Substitutions in a nanobody designed against HipA

The target is the serine/threonine-protein kinase toxin HipA, possibly just one domain of it: MKTAYVYMHDYFAGILTETDDGYVFSYDPDYLKSENAEPVSLTLPLLDKTYKSKVLFPFFDGLIPEGWLLDIVKKNWRYEYDIRDRMSLLMVCCKDCIGAVSIQADKKEADEVYK

The starting nanobody, numbered sequentially along the chain rather than by an antibody scheme: QVQLQESGGGLVAAGGSLRLSCAASGNISNIFATGWYRQAPGKERELVASIYSDGSTYYADSVKGRFTISRDNAKNTVYLAMASLKPEDTAVYYCAAYKGESSGDVIIIDDNGIYWGQGTQVTVSS

This is the structural model for those sequences.
């Protein structure tokens, strides 16, 4: 089971989890109550609900680099990543994504950066 | 399959008003949310407003206070009332429906959980 912490504009927005049955995403309750809340995706509206999908949600899958950018990431890793392991690619490739959304594998480390 | 038909677009002077309609047909079960998006020439499509099955709504900051989204469940139609229109509101407006099986606090998204209309042009003259 892999867990990714999703940030919008440096605010903690929610949690993406890979389970044996697929993927789970939910917004953080405090994020939902904030006046600055924005949905992370067209397919993930701002609701106090748990979203489940058998495949990685299209928005998150679209953040993963393709082509030569992915090759650079693979070169920097000690091991060849399986391109089919979308969750691991997301968590490695999107820590410092350009744009509003970033993905962190460790909430404690992310909290230290954003404090 | 869900089919969405937008209507109500057109040419309007700045400060004017329009009401867009999005009529849903086909297999409309399990639509848990409907949203309005817009795309100006040379720009990416952006979310403008959404209405959810529980009646709650979302508005982009650029349209808060000027736009109102509403739903008529008997007609399976979602409306976007646009007031105080500005030239920067000029775009093609798209309706989108979000399908997912809802059970209590859980929504299960299938692979093709979003459906789009063909769009309606809104042009605001200065």
């Amino acid at each position: 089971m892999k867990t990714a912490y999703v940030y919008m504009h440096d605010y903690f927005a929610g949690i993406l989890t890979e389970t044996d049955d697929g993927y789970v995403f939910s917004y953080d309750p405090d994020y939902l109550k904030s006046e600055n809340a924005e949905p992370v995706s067209l397919t993930l509206p701002l609701l106090d609900k748990t979203y489940k999908s058998k495949v990685l949600f299209p928005f998150f899958d679209g953040l993963i680099p393709e082509g030569w950018l992915l090759d650079i990431v693979k070169k920097n890793w000690r091991y060849e990543y399986d391109i089919r392991d979308r969750m691991s690619l997301l968590m490695v490739c999107c820590k410092d994504c350009i744009g509003a959304v970033s993905i962190q594998a460790d909430k404690k480390e992310a909290d230290e950066v954003y404090k | 399959q869900v089919q969405l038909q937008e209507s109500g677009g057109g040419l309007v002077a700045a400060g004017g008003s329009l009401r867009l309609s999005c009529a849903a047909s086909g297999n409309i079960s399990n639509i848990f949310a409907t949203g309005w998006y817009r795309q100006a020439p040379g720009k990416e499509r952006e979310l403008v407003a959404s209405i959810y099955s529980d009646g709650s709504t979302y508005y982009a900051d650029s349209v808060k206070g000027r736009f109102t989204i509403s739903r008529d469940n008997a007609k399976n139609t979602v409306y976007l009332a646009m007031a105080s229109l500005k030239p920067e509101d000029t775009a093609v407006y798209y309706c989108a429906a979000y399908k997912g099986e809802s059970s209590g606090d859980v929504i299960i998204i299938d692979d093709n959980g979003i459906y789009w209309g063909q769009g309606t042009q809104v042009t605001v003259s200065s």

Every structure and outcome here is a computed prediction, not a laboratory measurement.

Problem. If Y58L went into the binder's CDR2, would the predicted complex be more or less stable?

Solution. About equally stable, so the starting design remains the incumbent, the best so far. Tyrosine rests against target P39 and L46, while the shorter leucine keeps only L46. Elsewhere, binder Y52 leaves target P45 and binder D105 gains a salt bridge to target K49. These changes may offset each other.

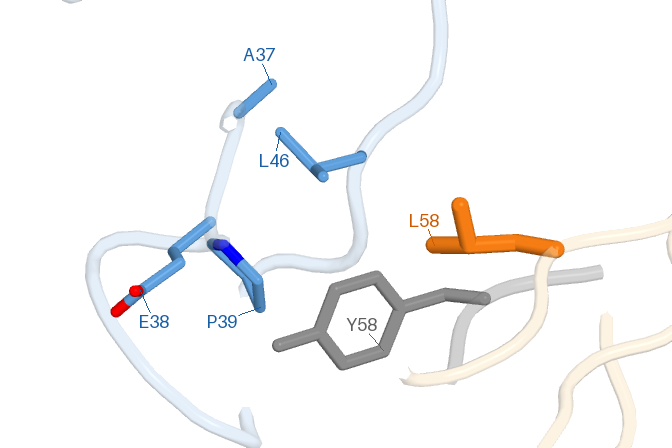
Y58L near target A37, E38, P39 and L46, with the old side chain in gray, the new one in orange and target residues in blue. Here and below, any dashes link polar atoms that lie close in one sampled model; the discussion ignores those that don't recur across predictions.

Problem. Does Y98S, in CDR3, affect how the binder is predicted to bind?

Solution. It seems to: binding improves, and this variant becomes the incumbent. Tyrosine lies against target L42 and P45 and hydrogen-bonds to the L42 backbone, whereas serine sits against target T43. Binder A33 and L47 now reach target L42, and binder Y52 bonds to its backbone. The binder gives up contacts from F32 to target Y51, Y52 to target L47 and W116 to target L42. Removing the ring plausibly lets the target's loop settle among other binder residues.

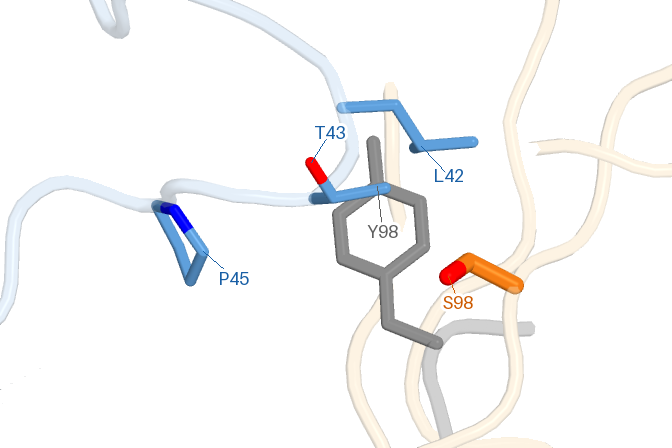
Y98S beside target L42, T43 and P45.

Problem. If S98W were the only difference from the incumbent, would predicted binding remain the same?

Solution. No, it would decrease, so serine stays. Tryptophan keeps the contact with target T43, adds one with L42 and hydrogen-bonds to the L42 backbone. However, binder A33 loses touch with L42, and framework residue Y37 loses its bond to that backbone. The bulky ring appears to win its contacts at its neighbors' expense.

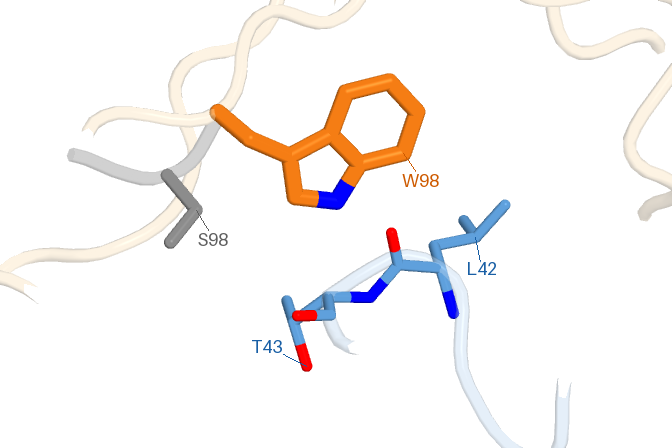
S98W beside target L42 and T43.

Problem. Does S56K, in CDR2, weaken or strengthen the binder's modelled grip?

Solution. Neither: the grip is essentially unchanged, and the incumbent stands. Serine has no consistent contact with the target. The long lysine chain reaches target L47, but binder Y52 loses its hydrogen bond to the target L42 backbone, perhaps cancelling any benefit.

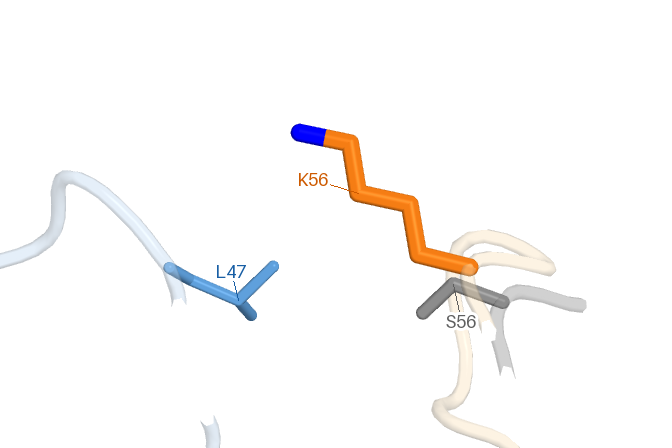
S56K near target L47.

Problem. Would the Y58W variant be expected to bind more weakly than the incumbent, or more strongly?

Solution. Probably neither; they are roughly equal, and tyrosine is kept. In the incumbent, this CDR2 tyrosine touches target P39. Tryptophan spreads over target E38, P39 and L46 and hydrogen-bonds to the A37 backbone, while binder Y52 again loses its bond to target L42. Since leucine also made little difference, covering this patch seems to count for little.

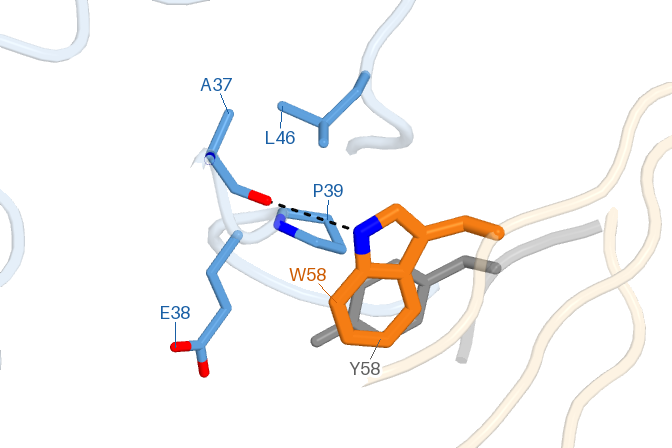
Y58W with target A37, E38, P39 and L46.

Problem. If I107P went into CDR3, would the modelled complex be more or less stable?

Solution. Far less stable, and the substitution is dropped. Isoleucine nestles against target K49 and Y51, and its backbone pairs with that of target T50 and K52, like neighboring strands in a sheet. The proline variant yields no reliable bound arrangement, so its contacts are unknown. Proline lacks an amide hydrogen and constrains the backbone, which probably breaks the pairing.

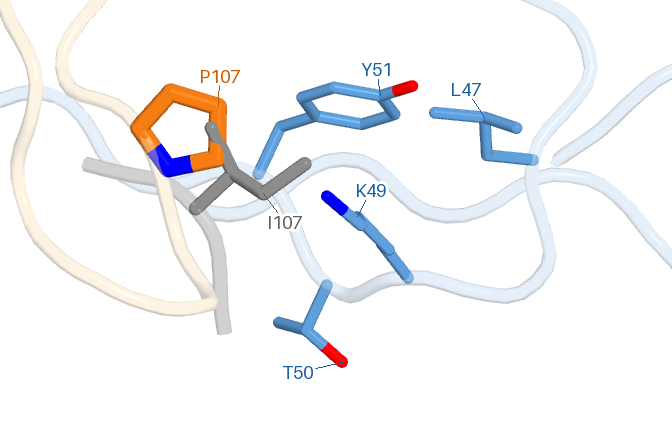
I107P near target L47, K49, T50 and Y51.

Problem. Does Y52N, in CDR2, affect predicted binding?

Solution. It seems to: binding improves, making this the new incumbent, with S98 retained. Tyrosine touches target L42 and P45 and bonds to the L42 backbone, while asparagine lies against target P45 and L47. Binder S98 now bonds to the L42 backbone, A33 gains target P45 and Y58 gains target E38, though binder L47 loses target L42. The smaller side chain may let the target's loop seat more closely.

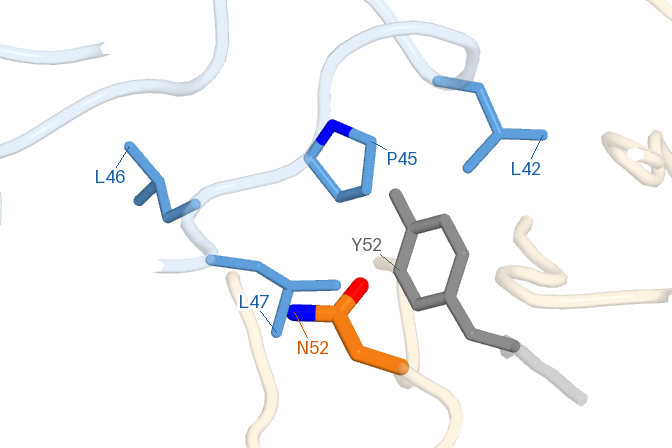
Y52N among target L42, P45, L46 and L47.

Problem. If V106E, in CDR3, were the only difference from the incumbent, would computed binding remain the same?

Solution. Yes, about the same, so valine stays. Both side chains lie along target K52, and glutamate adds a salt bridge to it. Charged groups give up favorable interactions with water when they pair, which may explain why the bridge brings no clear gain.

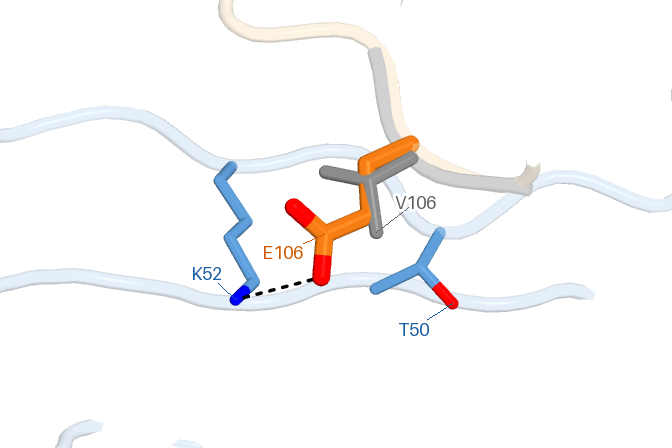
V106E beside target T50 and K52.

Problem. Does D105W, in CDR3, weaken or strengthen the predicted grip?

Solution. Neither, and the incumbent is kept. Aspartate and tryptophan make the same backbone-to-backbone hydrogen bond with target T50, and the large ring finds no new contact. This position seems to work through its main chain.

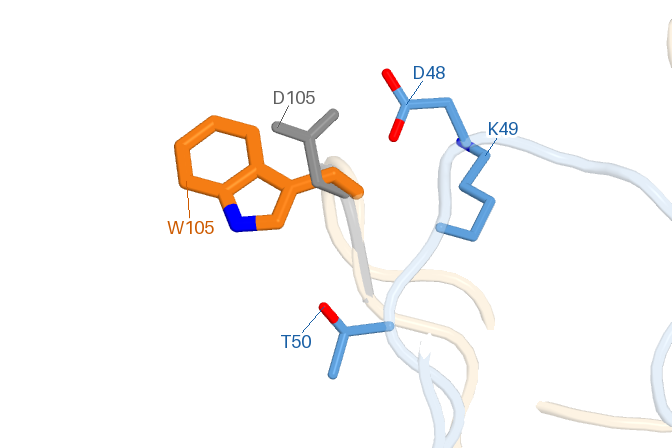
D105W near target D48, K49 and T50.

Problem. Would the S56F variant be expected to bind more weakly than the incumbent, or more strongly?

Solution. More weakly, most likely, so serine remains. In this incumbent, the CDR2 serine only grazes target L47, and phenylalanine merely brushes target L46. The contacts do not explain the decline, although an oily ring left largely exposed could be less suitable than polar serine or lysine.

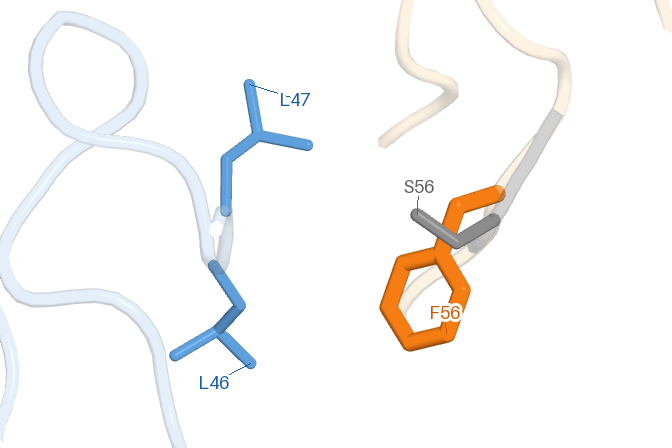
S56F near target L46 and L47.

Problem. If D105N went into the binder, would the predicted complex be more or less stable?

Solution. About equally stable, and aspartate is retained. Asparagine preserves the backbone bond to target T50 and adds contact with target K49. Together with the tryptophan variant, this suggests that neither charge nor size matters much at this CDR3 position.

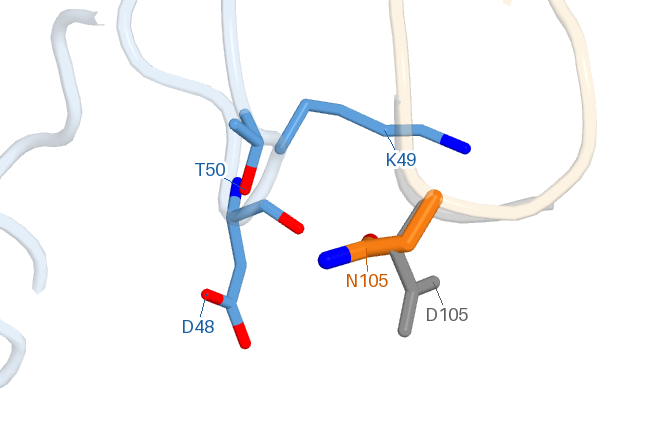
D105N near target D48, K49 and T50.

Problem. Does G35Q, in CDR1, affect modelled binding?

Solution. It seems to: binding weakens greatly, so glycine stays. Glycine scarcely meets target L42, while glutamine hydrogen-bonds to its backbone. But binder Y37 loses its own bond there, A33 loses L42 and N52 loses target P45. New links from binder F32 to target Y51, N52 to the target L46 backbone and W116 to target L42 do not compensate. Glycine probably leaves space that L42 needs.

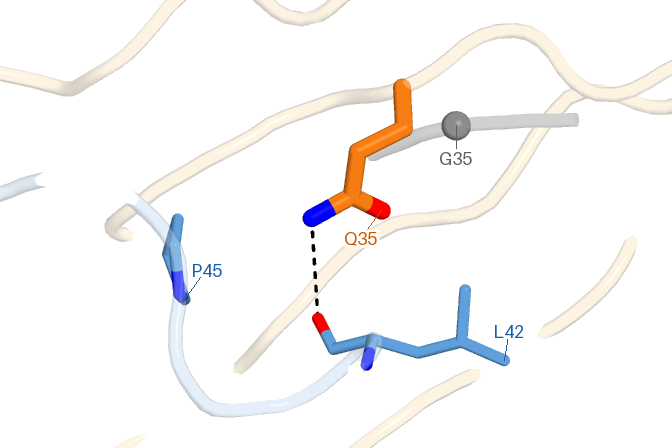
G35Q beside target L42 and P45.

Problem. If F32Y, in CDR1, were the only difference from the incumbent, would predicted binding remain the same?

Solution. No, it would increase, and Y32 joins N52 and S98 in the new incumbent. Both rings rest against target T43 and P45, but tyrosine also hydrogen-bonds to the T43 backbone. The added hydroxyl likely supplies a polar anchor without disturbing the fit.

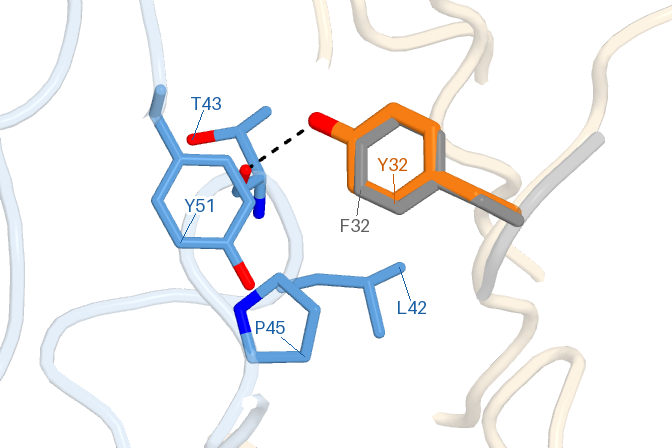
F32Y with target L42, T43, P45 and Y51.

Problem. Does S98N weaken or strengthen the computed grip?

Solution. It weakens it, so serine is kept. This CDR3 serine now touches target T43 and bonds to the backbone of both L42 and T43. Asparagine retains only the L42 bond. Binder Y32 shifts from target T43 toward Y51, A33 loses target L42 and Y37 loses its bond there, while N52 bonds to the target L46 backbone and W116 meets L42. The pattern resembles G35Q, suggesting that even modest extra bulk displaces the loop.

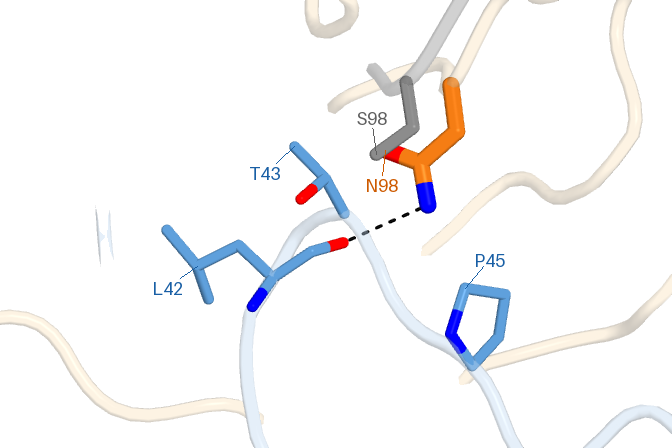
S98N beside target L42, T43 and P45.

Problem. Would the S98Y variant, which restores the starting residue, be expected to bind more weakly than the incumbent, or more strongly?

Solution. Much more weakly, most likely, and it is set aside. Tyrosine bonds to the target L42 backbone and lies against L42 and P45, but forfeits serine's hold on T43. As with asparagine, binder Y32 trades target T43 for Y51, N52 bonds to target L46, and A33 and Y37 lose their respective contact and bond with L42. Serine's advantage thus persists alongside Y32 and N52.

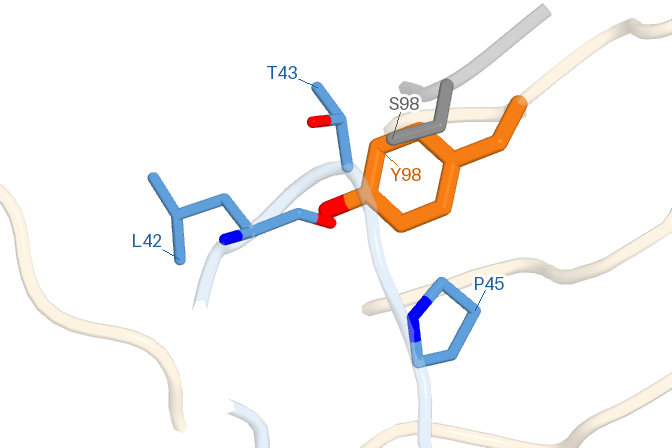
S98Y beside target L42, T43 and P45.

Problem. If S98R went into the binder, would the predicted complex be more or less stable?

Solution. Far less stable, so the incumbent stands. Serine's bonds to the target L42 and T43 backbone have no known replacement, because the arginine variant cannot be placed on the target with confidence. A long, charged side chain presumably fits poorly where every residue tried that is larger than serine does worse.

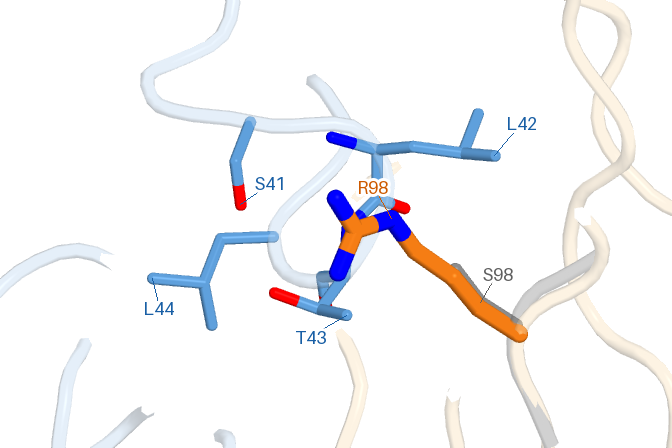
S98R laid onto the earlier design's pose, near target S41, L42, T43 and L44.

The best design overall carries F32Y, Y52N and Y98S. It is predicted to bind far better than the start, with moderate confidence in the modelled interface.

Its sequence is: QVQLQESGGGLVAAGGSLRLSCAASGNISNIYATGWYRQAPGKERELVASINSDGSTYYADSVKGRFTISRDNAKNTVYLAMASLKPEDTAVYYCAASKGESSGDVIIIDDNGIYWGQGTQVTVSS

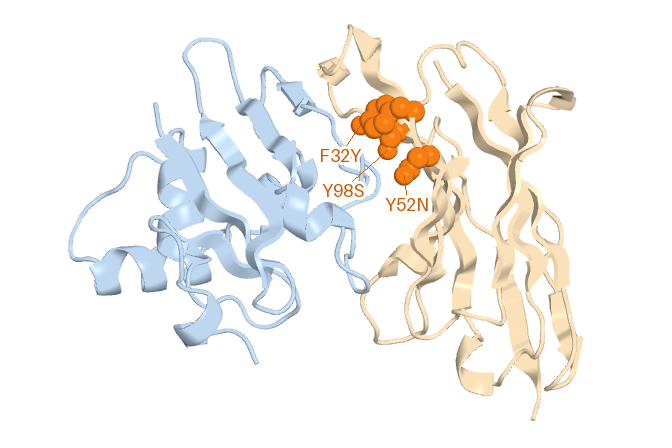
The whole final complex, with the target in pale blue, the binder in pale orange and the side chains that differ from the start as orange spheres.

The predictions favor a binder that holds two parts of this target. The first is the loop around target L42, T43 and P45, which appears to want room and hydrogen bonds to its backbone. On the binder, that means a small polar serine at 98, glycine at 35, a compact asparagine at 52 and a hydroxyl-bearing ring at 32. Binder A33, Y37 and I114 also line this site, though they are not varied here.

The second is target K49 through K52, which the binder's CDR3, from G104 to I109, engages largely through its backbone. The predictions favor keeping that stretch able to pair as a strand, with hydrophobic I107 and I109 against target Y51. Binder positions 58, 105 and 106 tolerate the substitutions tried without gaining from them.

The predictions disfavor proline at binder 107, glutamine at 35, larger residues at 98 and phenylalanine at 56. An added contact or salt bridge is no guarantee of better predicted binding, especially when it costs neighboring residues their hold on the target's L42 loop.